The binder covers a mostly helical surface of SdpR, a transcriptional repressor from Alphaproteobacteria. Alanines and leucines make up much of this surface, alongside several charged side chains and some short stretches of loop.

The target sequence is: MFEKIHNHSVMDSKKLDLVFSALSDATRRGILANLALGERTVHELTAAFDISQPAVSRHLRVLDSAGLVKREKRGRETFVTAATETAAEAAHWLAHYVDFWTAHFDQMDAILTKQKERPDDR

The starting binder, an antibody Fv, is: VH: EVQLVQSGAEVKKPGASVKVSCKASGYTFTRYDIHWVRQAPGQGLEWIGGIEPYLGTTKYRRKFQGRVTMTADTSTSTVYMELSSLRSEDTAVYYCTRVGIEDVFPFFDYWGQGTLVTVSS VL: DVQVTQSPSSLSASVGDRVTITCRSSQSLSGFFFFNHFSWYLHKPGKAPQLLIYGVSYRASGVPDRFSGSGSGTDFTLTISSLQPEDFATYYCLQLYDHLFTFGQGTKVEIK

The two are predicted to dock like this:
Amino acid sequence: MFEKIHNHSVMDSKKLDLVFSALSDATRRGILANLALGERTVHELTAAFDISQPAVSRHLRVLDSAGLVKREKRGRETFVTAATETAAEAAHWLAHYVDFWTAHFDQMDAILTKQKERPDDR
Amino acid sequence: EVQLVQSGAEVKKPGASVKVSCKASGYTFTRYDIHWVRQAPGQGLEWIGGIEPYLGTTKYRRKFQGRVTMTADTSTSTVYMELSSLRSEDTAVYYCTRVGIEDVFPFFDYWGQGTLVTVSS
Amino acid sequence: DVQVTQSPSSLSASVGDRVTITCRSSQSLSGFFFFNHFSWYLHKPGKAPQLLIYGVSYRASGVPDRFSGSGSGTDFTLTISSLQPEDFATYYCLQLYDHLFTFGQGTKVEIK
Repeated sequence: MFEKIHNHSVMDSKKLDLVFSALSDATRRGILANLALGERTVHELTAAFDISQPAVSRHLRVLDSAGLVKREKRGRETFVTAATETAAEAAHWLAHYVDFWTAHFDQMDAILTKQKERPDDR
Repeated sequence: EVQLVQSGAEVKKPGASVKVSCKASGYTFTRYDIHWVRQAPGQGLEWIGGIEPYLGTTKYRRKFQGRVTMTADTSTSTVYMELSSLRSEDTAVYYCTRVGIEDVFPFFDYWGQGTLVTVSS
Repeated sequence: DVQVTQSPSSLSASVGDRVTITCRSSQSLSGFFFFNHFSWYLHKPGKAPQLLIYGVSYRASGVPDRFSGSGSGTDFTLTISSLQPEDFATYYCLQLYDHLFTFGQGTKVEIK
């Protein structure tokens, strides 16, 4: 447990801020969900969303800056893949926080259950 | 209203090919993958593969690689699945299904009515 | 390839019973909360499959609250809190891992 916590606690505050800022947008989360289905080109991602290609490209820059995607130009197309390691680091940071509260405060379970039960997350 | 309408039942001999169509309506065709799932008699559901309809990018289960071809025609909003070198084990109901995404979670949200393909001598 | 083992393969139950169906995956997505892509489907003979649960625990639109999903790591559960006559069907879990979808073998829920 402490080895796992130590490994994930090396994510610096600035990178963590970039990751959560990048994930706070529904379109960027949707882009990552599309990448779970496979590698996509920028053109394929643009076809999947009701926004312009320049808007998709701006979202991809934000995701790239947070280390959540990789982009590779192959001929005339830019291919995009999910970089899942950074998202896993952020998830492990959250899990450490949840474990700490669960272990030390009986009533924190009610708070986490309340947050999980909210039906209107977008 | 989202609908996926498949072509009718087919009877084939071993070694032949079959091509099943799936016509989509009620949504923007290029925004969603179409995947194919089959169920042989007395068996469970089996995923075959899928297609991203904008550029036609495909992914297939390894078991079907080399025998299955999926194509999309955006002008008619139709996906086709062709399965070649048919065997009796390929007798099944074949479904097309749309991959929906809610937040970060992909799933099969709408399904065609199914197409029975029977392979018999 | 990922293997998804579903149990039991069949069960007999009465209306009003609590039913629990489990799936175990050969691959874990622990530590990455966006890619824990586990869903549950209901399938009746002569009909297309129907989505029940996505994202491990979220009910699809129109699915009654007697259906619930839970799980993490490699172990996932569908629970029907009070079985109704329309719930007699075959249930399948589905995992998306490494861009591939894999179904469990199915659980046939029969009237007793």

Binder residues carry the label VH or VL, and unlabelled residues belong to the target. Numbering runs sequentially along each chain and follows no antibody scheme. Every structure and outcome here comes from computation, and none from measurement. Each candidate is compared with the working design, meaning the best one so far.

## Candidate 1

Q: Does binding get better or worse with VH p.Arg31Glu and VL p.Phe32Ser?

A: Neither, the prediction says, so the working design stays. VH Glu31 keeps the contact with Ala48 but gives up the arginine's salt bridge to Asp50. VL Phe32 rests against Thr84, Ala87 and Ala88, whereas serine only grazes that area. Neither original side chain seems essential in this setting.

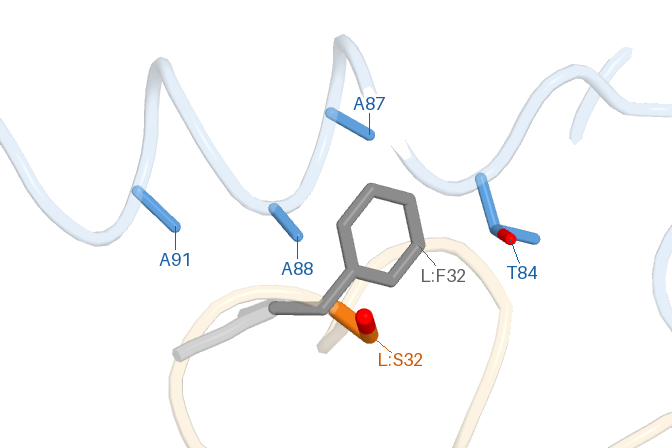
VL p.Phe32Ser, with the old side chain gray, the new one orange, and target Thr84, Ala87, Ala88 and Ala91 blue. Here and below, any dashes link polar atoms that lie close in one sampled model; some don't hold up in repeat predictions, and the text doesn't count them.

## Candidate 2

Q: Is VH p.Arg31Lys with VL p.Gly31Glu a neutral change for binding?

A: Yes, it is predicted to be neutral, and it is not kept. Lysine preserves the positive charge and the salt bridge to Asp50. VL Glu31, like the glycine before it, only brushes the target near Ala88.

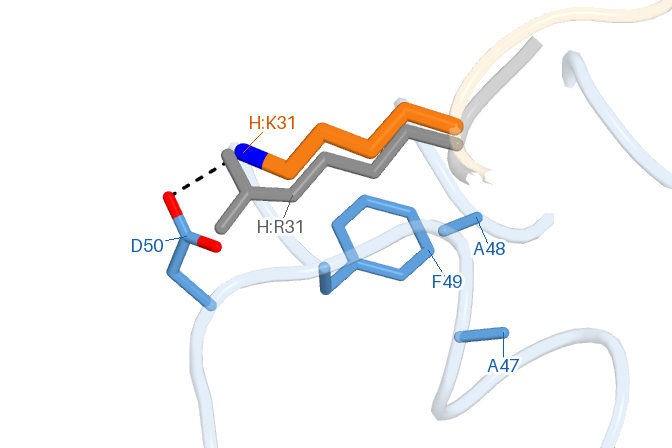
VH p.Arg31Lys beside target Ala47, Ala48, Phe49 and Asp50.

## Candidate 3

Q: Should we worry about binding with VH p.Asp103Glu and VL p.His99Tyr?

A: No, they seem to leave modelled binding alone, and the working design stands. The longer acid still pairs with Arg29. Tyrosine lies against Ala36, Leu37 and Gly38 as histidine does, but lacks its hydrogen bonds to the backbone of Ala36 and Gly38, apparently at little cost.

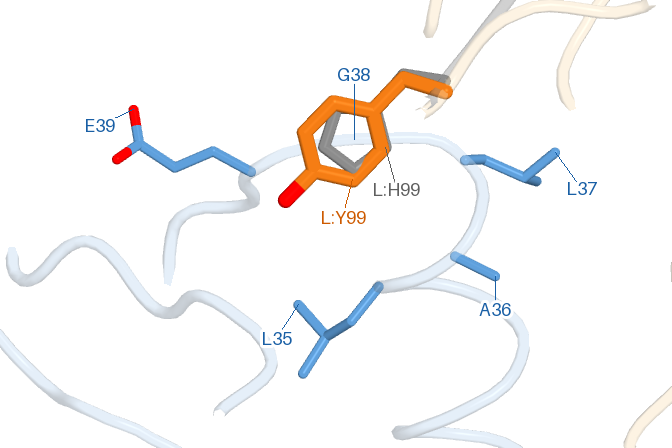
VL p.His99Tyr with the target stretch from Leu35 to Glu39.

## Candidate 4

Q: What verdict would you give VH p.Glu52Tyr with VH p.Val99Glu?

A: Very unfavourable: predicted binding drops sharply, and both are discarded. In the working design, VH Glu52 lies against Arg40 and close to the like charge of Glu44, while VH Val99 touches Leu37. The candidate cannot be placed reliably on the target, so its contacts are unknown. A charge beside the nonpolar Leu37 could be costly, as could a bulky ring beside Arg40, but the pair does not separate these effects.

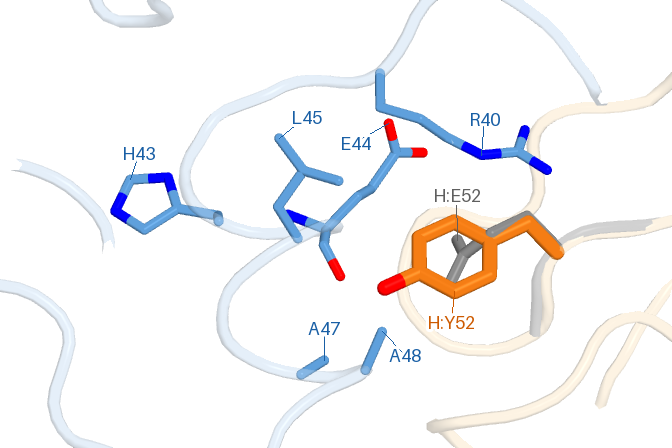
VH p.Glu52Tyr laid onto the earlier design's pose, near target Arg40, His43 and Glu44.

## Candidate 5

Q: Does a variant with VH p.Asp33Ser and VH p.Asp103Phe bind worse than the working design?

A: Yes, far worse by prediction, so it is dropped. VH Asp33 touches Leu37 and forms a salt bridge with Arg40, and VH Asp103 pairs with Arg29. With both acids gone, no dependable binding arrangement emerges. Leaving these arginines without their partners is a plausible cause, though each replacement's share is unknown.

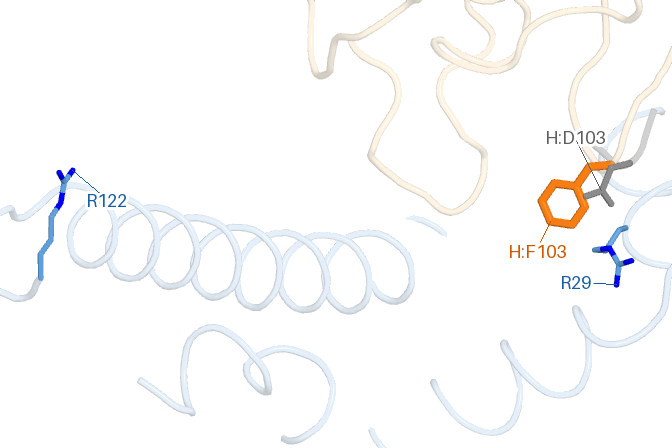
VH p.Asp103Phe with target Arg29 and Arg122.

## Candidate 6

Q: Were the binder to carry VL p.Phe33Trp and VL p.Phe35Val, how would it fare?

A: It is expected to be on par with the working design, which stays. VL Phe33 scarcely reaches Ala87, whereas tryptophan leans on Arg29. Valine keeps the contact of VL Phe35 with Thr84. Meanwhile Leu23 passes from VL Phe34 to VL Phe32, suggesting that this CDR-L1 loop can rearrange without a net gain.

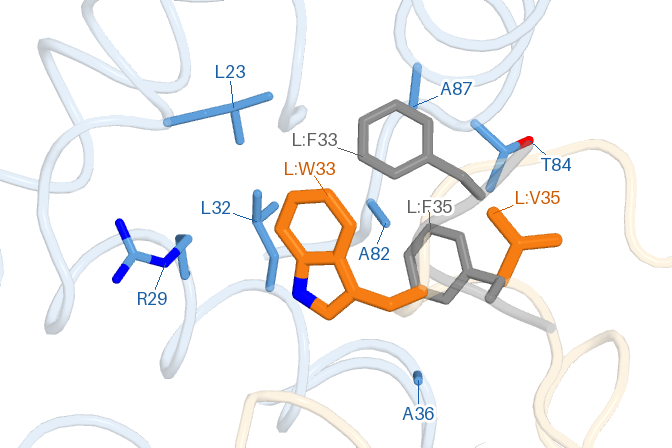
VL p.Phe33Trp and VL p.Phe35Val among target residues including Leu23, Arg29, Thr84 and Ala87.

## Candidate 7

Q: Can you tell whether binding gets worse or better with VH p.Asp33Gln?

A: Worse, according to the prediction, so aspartate stays. Glutamine can form hydrogen bonds but offers Arg40 no negative charge, and the candidate's position on the target becomes uncertain. Because this replacement comes alone, it shows that VH Asp33 matters in the model, probably through that salt bridge.

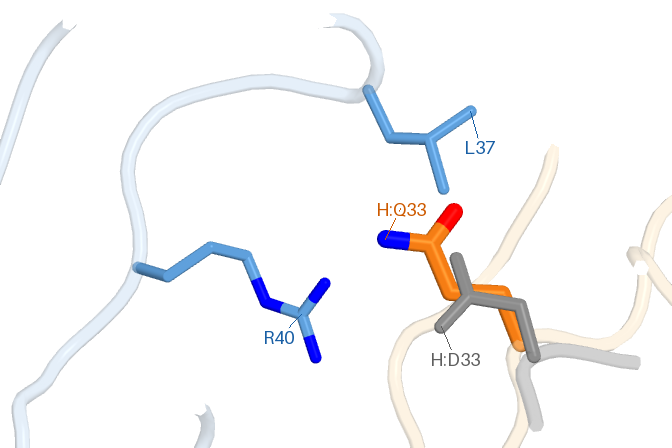
VH p.Asp33Gln beside target Leu37 and Arg40.

## Candidate 8

Q: Is VL p.Gly31Ser neutral as far as binding goes?

A: Yes, it is computed to be neutral and is not carried forward. Glycine skims Ala88, Ala91 and His92, and serine makes no lasting contact. There seems to be little to lose at this edge of the interface.

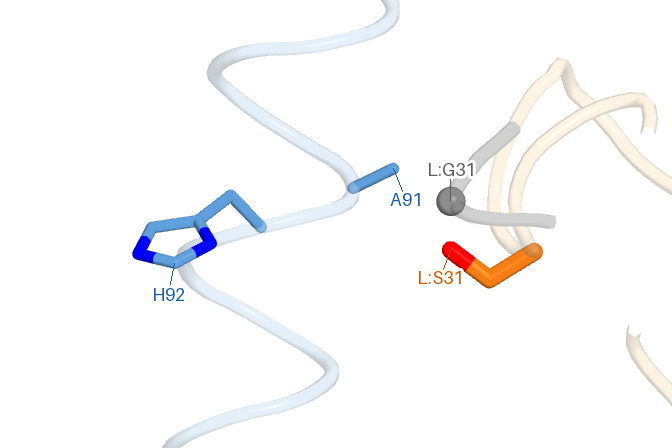
VL p.Gly31Ser with target Ala91 and His92.

## Candidate 9

Q: Should we worry about binding with VH p.Asp33Tyr and VL p.Gly31Tyr?

A: Yes, binding is predicted to worsen greatly, and neither is kept. No trustworthy placement is found. The acid facing Arg40 is again missing, which fits the other losses at VH position 33. A large ring in place of the lightly engaged VL Gly31 may add to the damage.

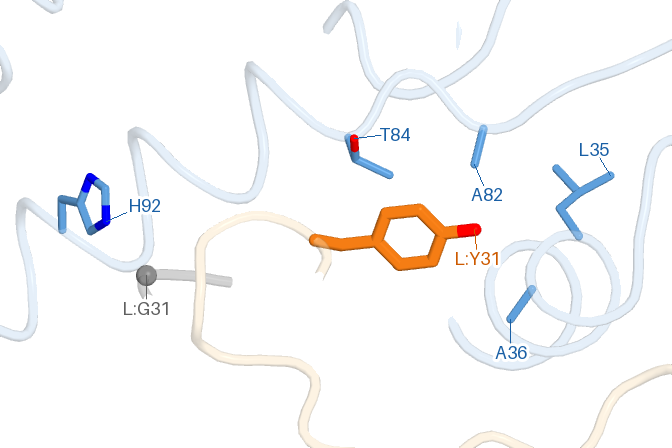
VL p.Gly31Tyr laid onto the earlier design's pose, with target Leu35, Ala36, Ala82, Thr84 and His92.

## Candidate 10

Q: What is your verdict on VH p.Arg31Lys with VL p.His99Tyr?

A: Neutral: predicted binding is flat, and the working design is unchanged. Lysine maintains the pairing with Asp50. Tyrosine stays against Ala36 and Gly38 but loses the histidine's backbone hydrogen bonds and its contact with Leu37. As in candidate 3, those bonds look dispensable when a ring still covers the spot.

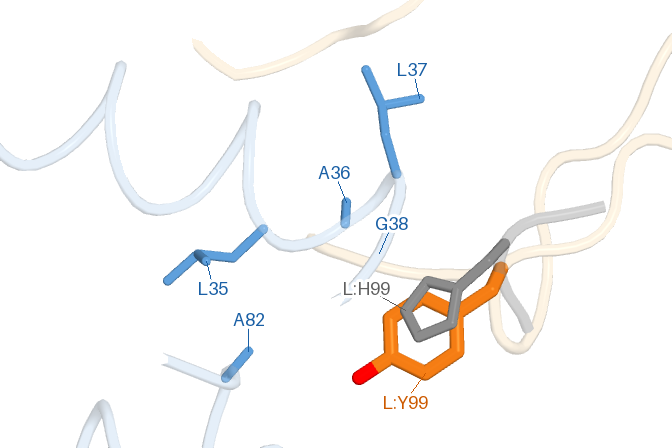
VL p.His99Tyr near target Leu35, Ala36, Leu37, Gly38 and Ala82.

## Candidate 11

Q: Does a variant with VH p.Ile101Leu and VH p.Pro106Leu bind worse than the working design?

A: No, it is predicted to bind better, and it becomes the working design. In CDR-H3, VH Ile101 contacts Ala33 and Asn34, whereas leucine reaches Gly30 and Phe49. VH position 106 meets Leu37 both before and after. Leucine branches farther from the backbone than isoleucine and may fit this nonpolar patch more closely, while removing proline may let the loop settle. Either replacement could account for the gain.

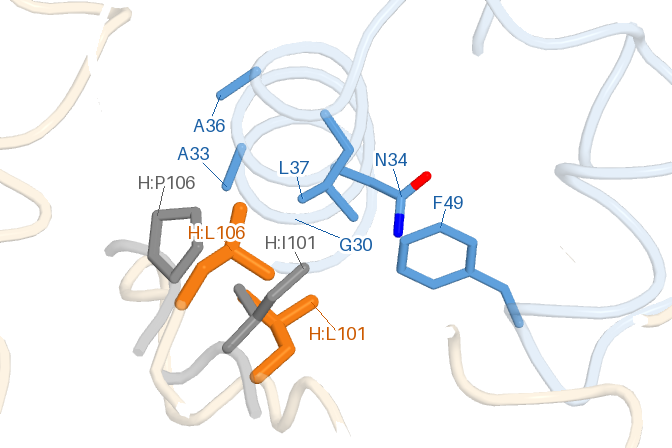
VH p.Ile101Leu and VH p.Pro106Leu with target Gly30, Ala33, Asn34, Leu37 and Phe49.

## Candidate 12

Q: How would the binder fare if it carried VH p.Thr57Ser?

A: Better than the working design, the prediction says, so serine is adopted. Both side chains form a hydrogen bond to Glu44, and they differ only by a methyl group. The contacts do not explain the improvement.

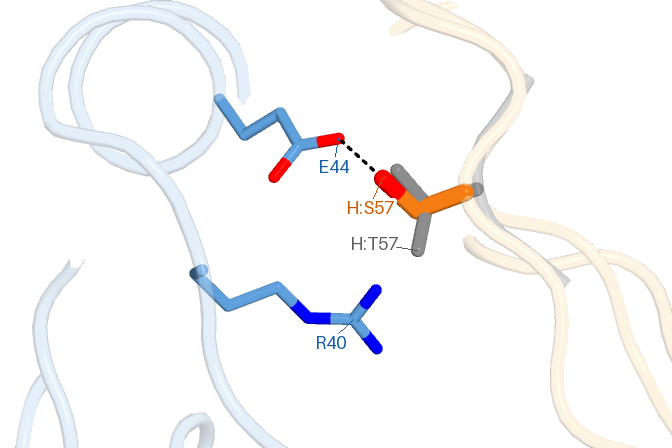
VH p.Thr57Ser beside target Arg40 and Glu44.

## Candidate 13

Q: Does binding get worse or better with VL p.Gly31Thr and VL p.His37Phe?

A: Better, as modelled, and both join the working design. VL His37 hardly meets Ala33 and Ala36, whereas phenylalanine sits against both, a nonpolar ring suited to their methyl groups. VL Thr31 loses the glycine's faint touch on Thr84 and has no stable partner. Elsewhere, VL Phe32 gains Ala82, while VH Tyr54 leaves Glu44 and VL Phe34 leaves Ala87. The contacts point to VL Phe37 as the likelier contributor, but it is not tested alone.

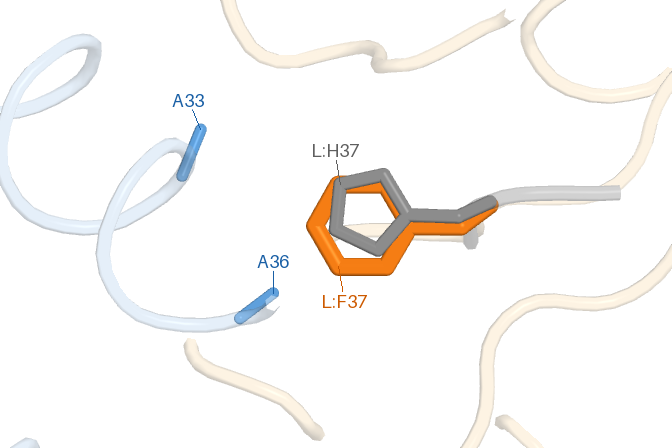
VL p.His37Phe with target Ala33 and Ala36.

## Candidate 14

Q: Is VH p.Arg31Lys, on its own, a neutral change for binding?

A: Yes, it is predicted to be neutral, so arginine remains. In the current working design, arginine touches Ala48 and Asp50 without a salt bridge. Lysine forms that bridge to no evident benefit, which agrees with the tolerance of glutamate here in candidate 1.

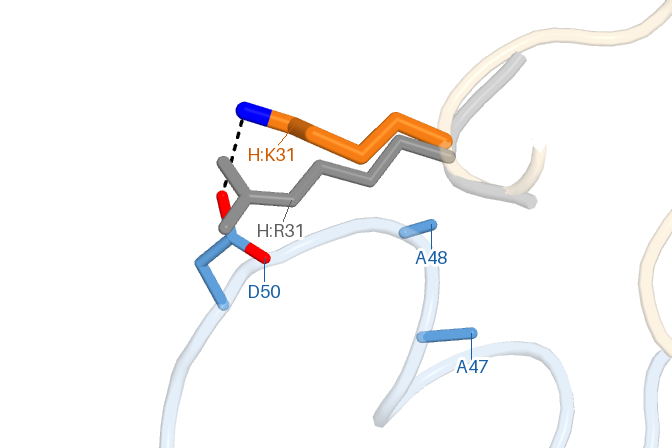
VH p.Arg31Lys near target Ala47, Ala48 and Asp50.

## Candidate 15

Q: Is there reason to worry about VL p.Phe33Leu with VL p.Phe35His?

A: Yes, binding is expected to weaken, and both phenylalanines stay. Their surroundings have changed since candidate 6: VL Phe33 now nestles among Leu32, Leu68, Ala82 and Ala87, and VL Phe35 covers Leu32 and Ala33. The new leucine meets Leu23 instead, and the more polar histidine finds no steady partner. Neighbouring VL Phe32 and VL Phe34 also lose contacts, so the pair probably loosens hydrophobic packing across the loop.

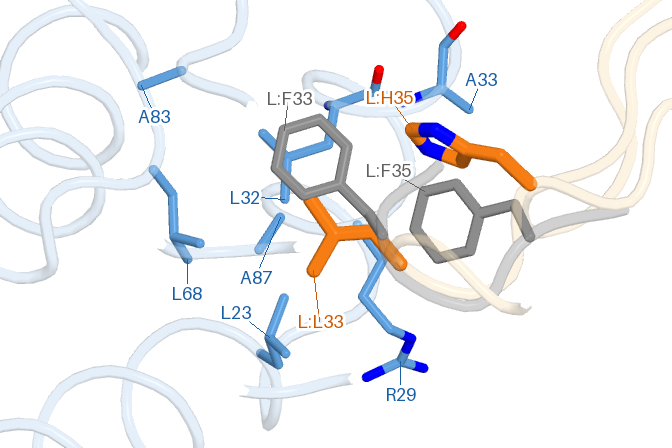
VL p.Phe33Leu and VL p.Phe35His among target residues including Leu23, Leu32, Ala33, Leu68 and Ala87.

## Candidate 16

Q: What verdict would you give VH p.Tyr54Thr with VH p.Leu106Trp?

A: Unfavourable: computed binding goes down, and the pair is set aside. Threonine keeps the tyrosine's contact with Ala47 but trades His43 for Glu44. Tryptophan retains Leu37, adds Ala33 and Asn34, and forms a hydrogen bond to the Ala33 backbone. However, VH Leu101 loses Gly30 and Phe49, and VL Phe37 loses Ala33. The large ring may win its contacts by displacing its neighbours, although losing the tyrosine could also matter.

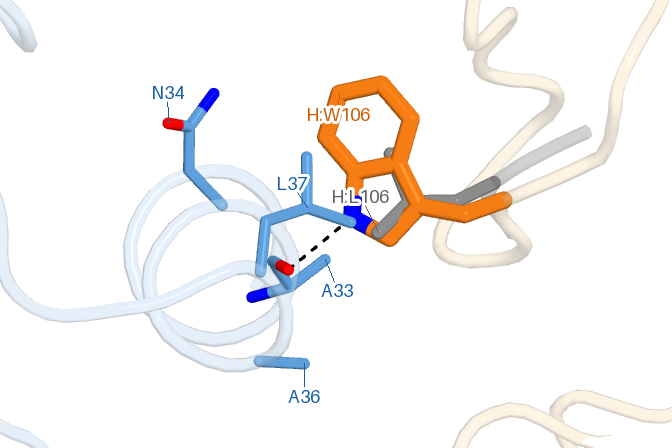
VH p.Leu106Trp beside target Ala33, Asn34, Ala36 and Leu37.

## Candidate 17

Q: Does a variant with VL p.Leu96Tyr and VL p.Phe101Asn bind worse than the working design?

A: Yes, it is predicted to be far worse and is not kept. VL Leu96 rests on Ala36 and VL Phe101 on Leu37, while the candidate yields no reliable complex. Tyrosine may crowd the alanine, and asparagine may be too small and polar to cover the leucine, but both explanations are inferences.

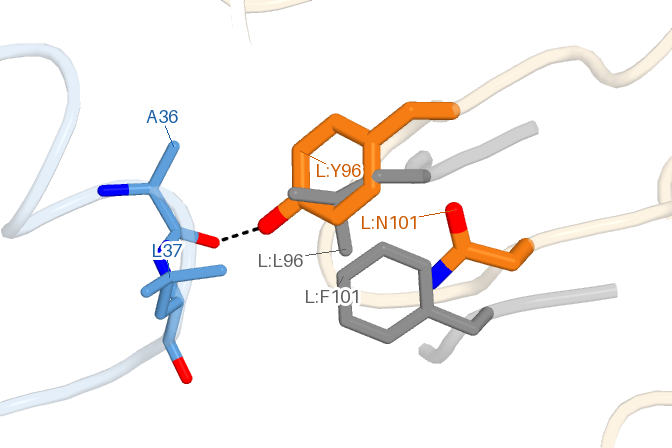
VL p.Leu96Tyr and VL p.Phe101Asn with target Ala36 and Leu37.

## The resulting design

The best design overall is candidate 13, which is predicted to bind far better than the start and has a confidently modelled interface. It carries VH p.Thr57Ser, VH p.Ile101Leu, VH p.Pro106Leu, VL p.Gly31Thr and VL p.His37Phe.

Its sequence is: VH: EVQLVQSGAEVKKPGASVKVSCKASGYTFTRYDIHWVRQAPGQGLEWIGGIEPYLGSTKYRRKFQGRVTMTADTSTSTVYMELSSLRSEDTAVYYCTRVGLEDVFLFFDYWGQGTLVTVSS VL: DVQVTQSPSSLSASVGDRVTITCRSSQSLSTFFFFNFFSWYLHKPGKAPQLLIYGVSYRASGVPDRFSGSGSGTDFTLTISSLQPEDFATYYCLQLYDHLFTFGQGTKVEIK

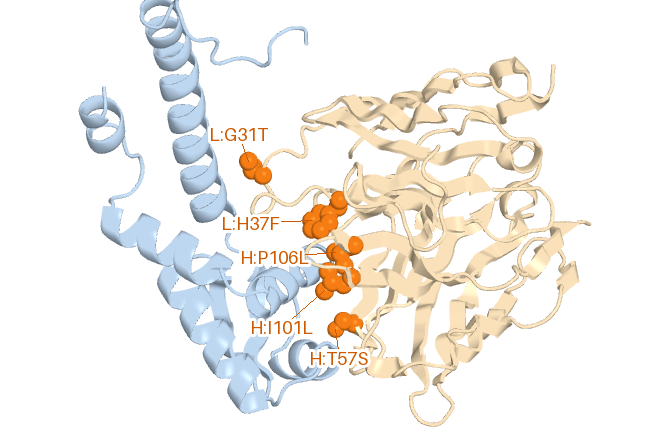
The whole final complex, with the target pale blue, the binder pale orange, and side chains that differ from the start as orange spheres.

What does this target want from a binder? The predictions favour nonpolar cover over Ala33, Ala36 and Leu37, supplied by VH Val99, VH Leu106, VL Phe37, VL Leu96 and VL Phe101. VH Leu101 extends that cover to Gly30 and Phe49, and in the final arrangement VL Phe33 and VL Phe35 suit the hydrophobic patch around Leu32.

Among polar positions, the clearest preference is for aspartate at VH 33, facing Arg40. The favoured designs also keep an acid at VH 103 for Arg29, where aspartate and glutamate both appear to serve, and serine is preferred to threonine at VH 57, opposite Glu44. VH 31 tolerates either charge, and VL 99 accepts histidine or tyrosine.

The predictions argue against removing the acid at VH 33. Less certainly, because those replacements come in pairs, they also argue against charged or polar substitutes for the nonpolar residues around Leu37, and against bulky rings that gain contacts at their neighbours' expense.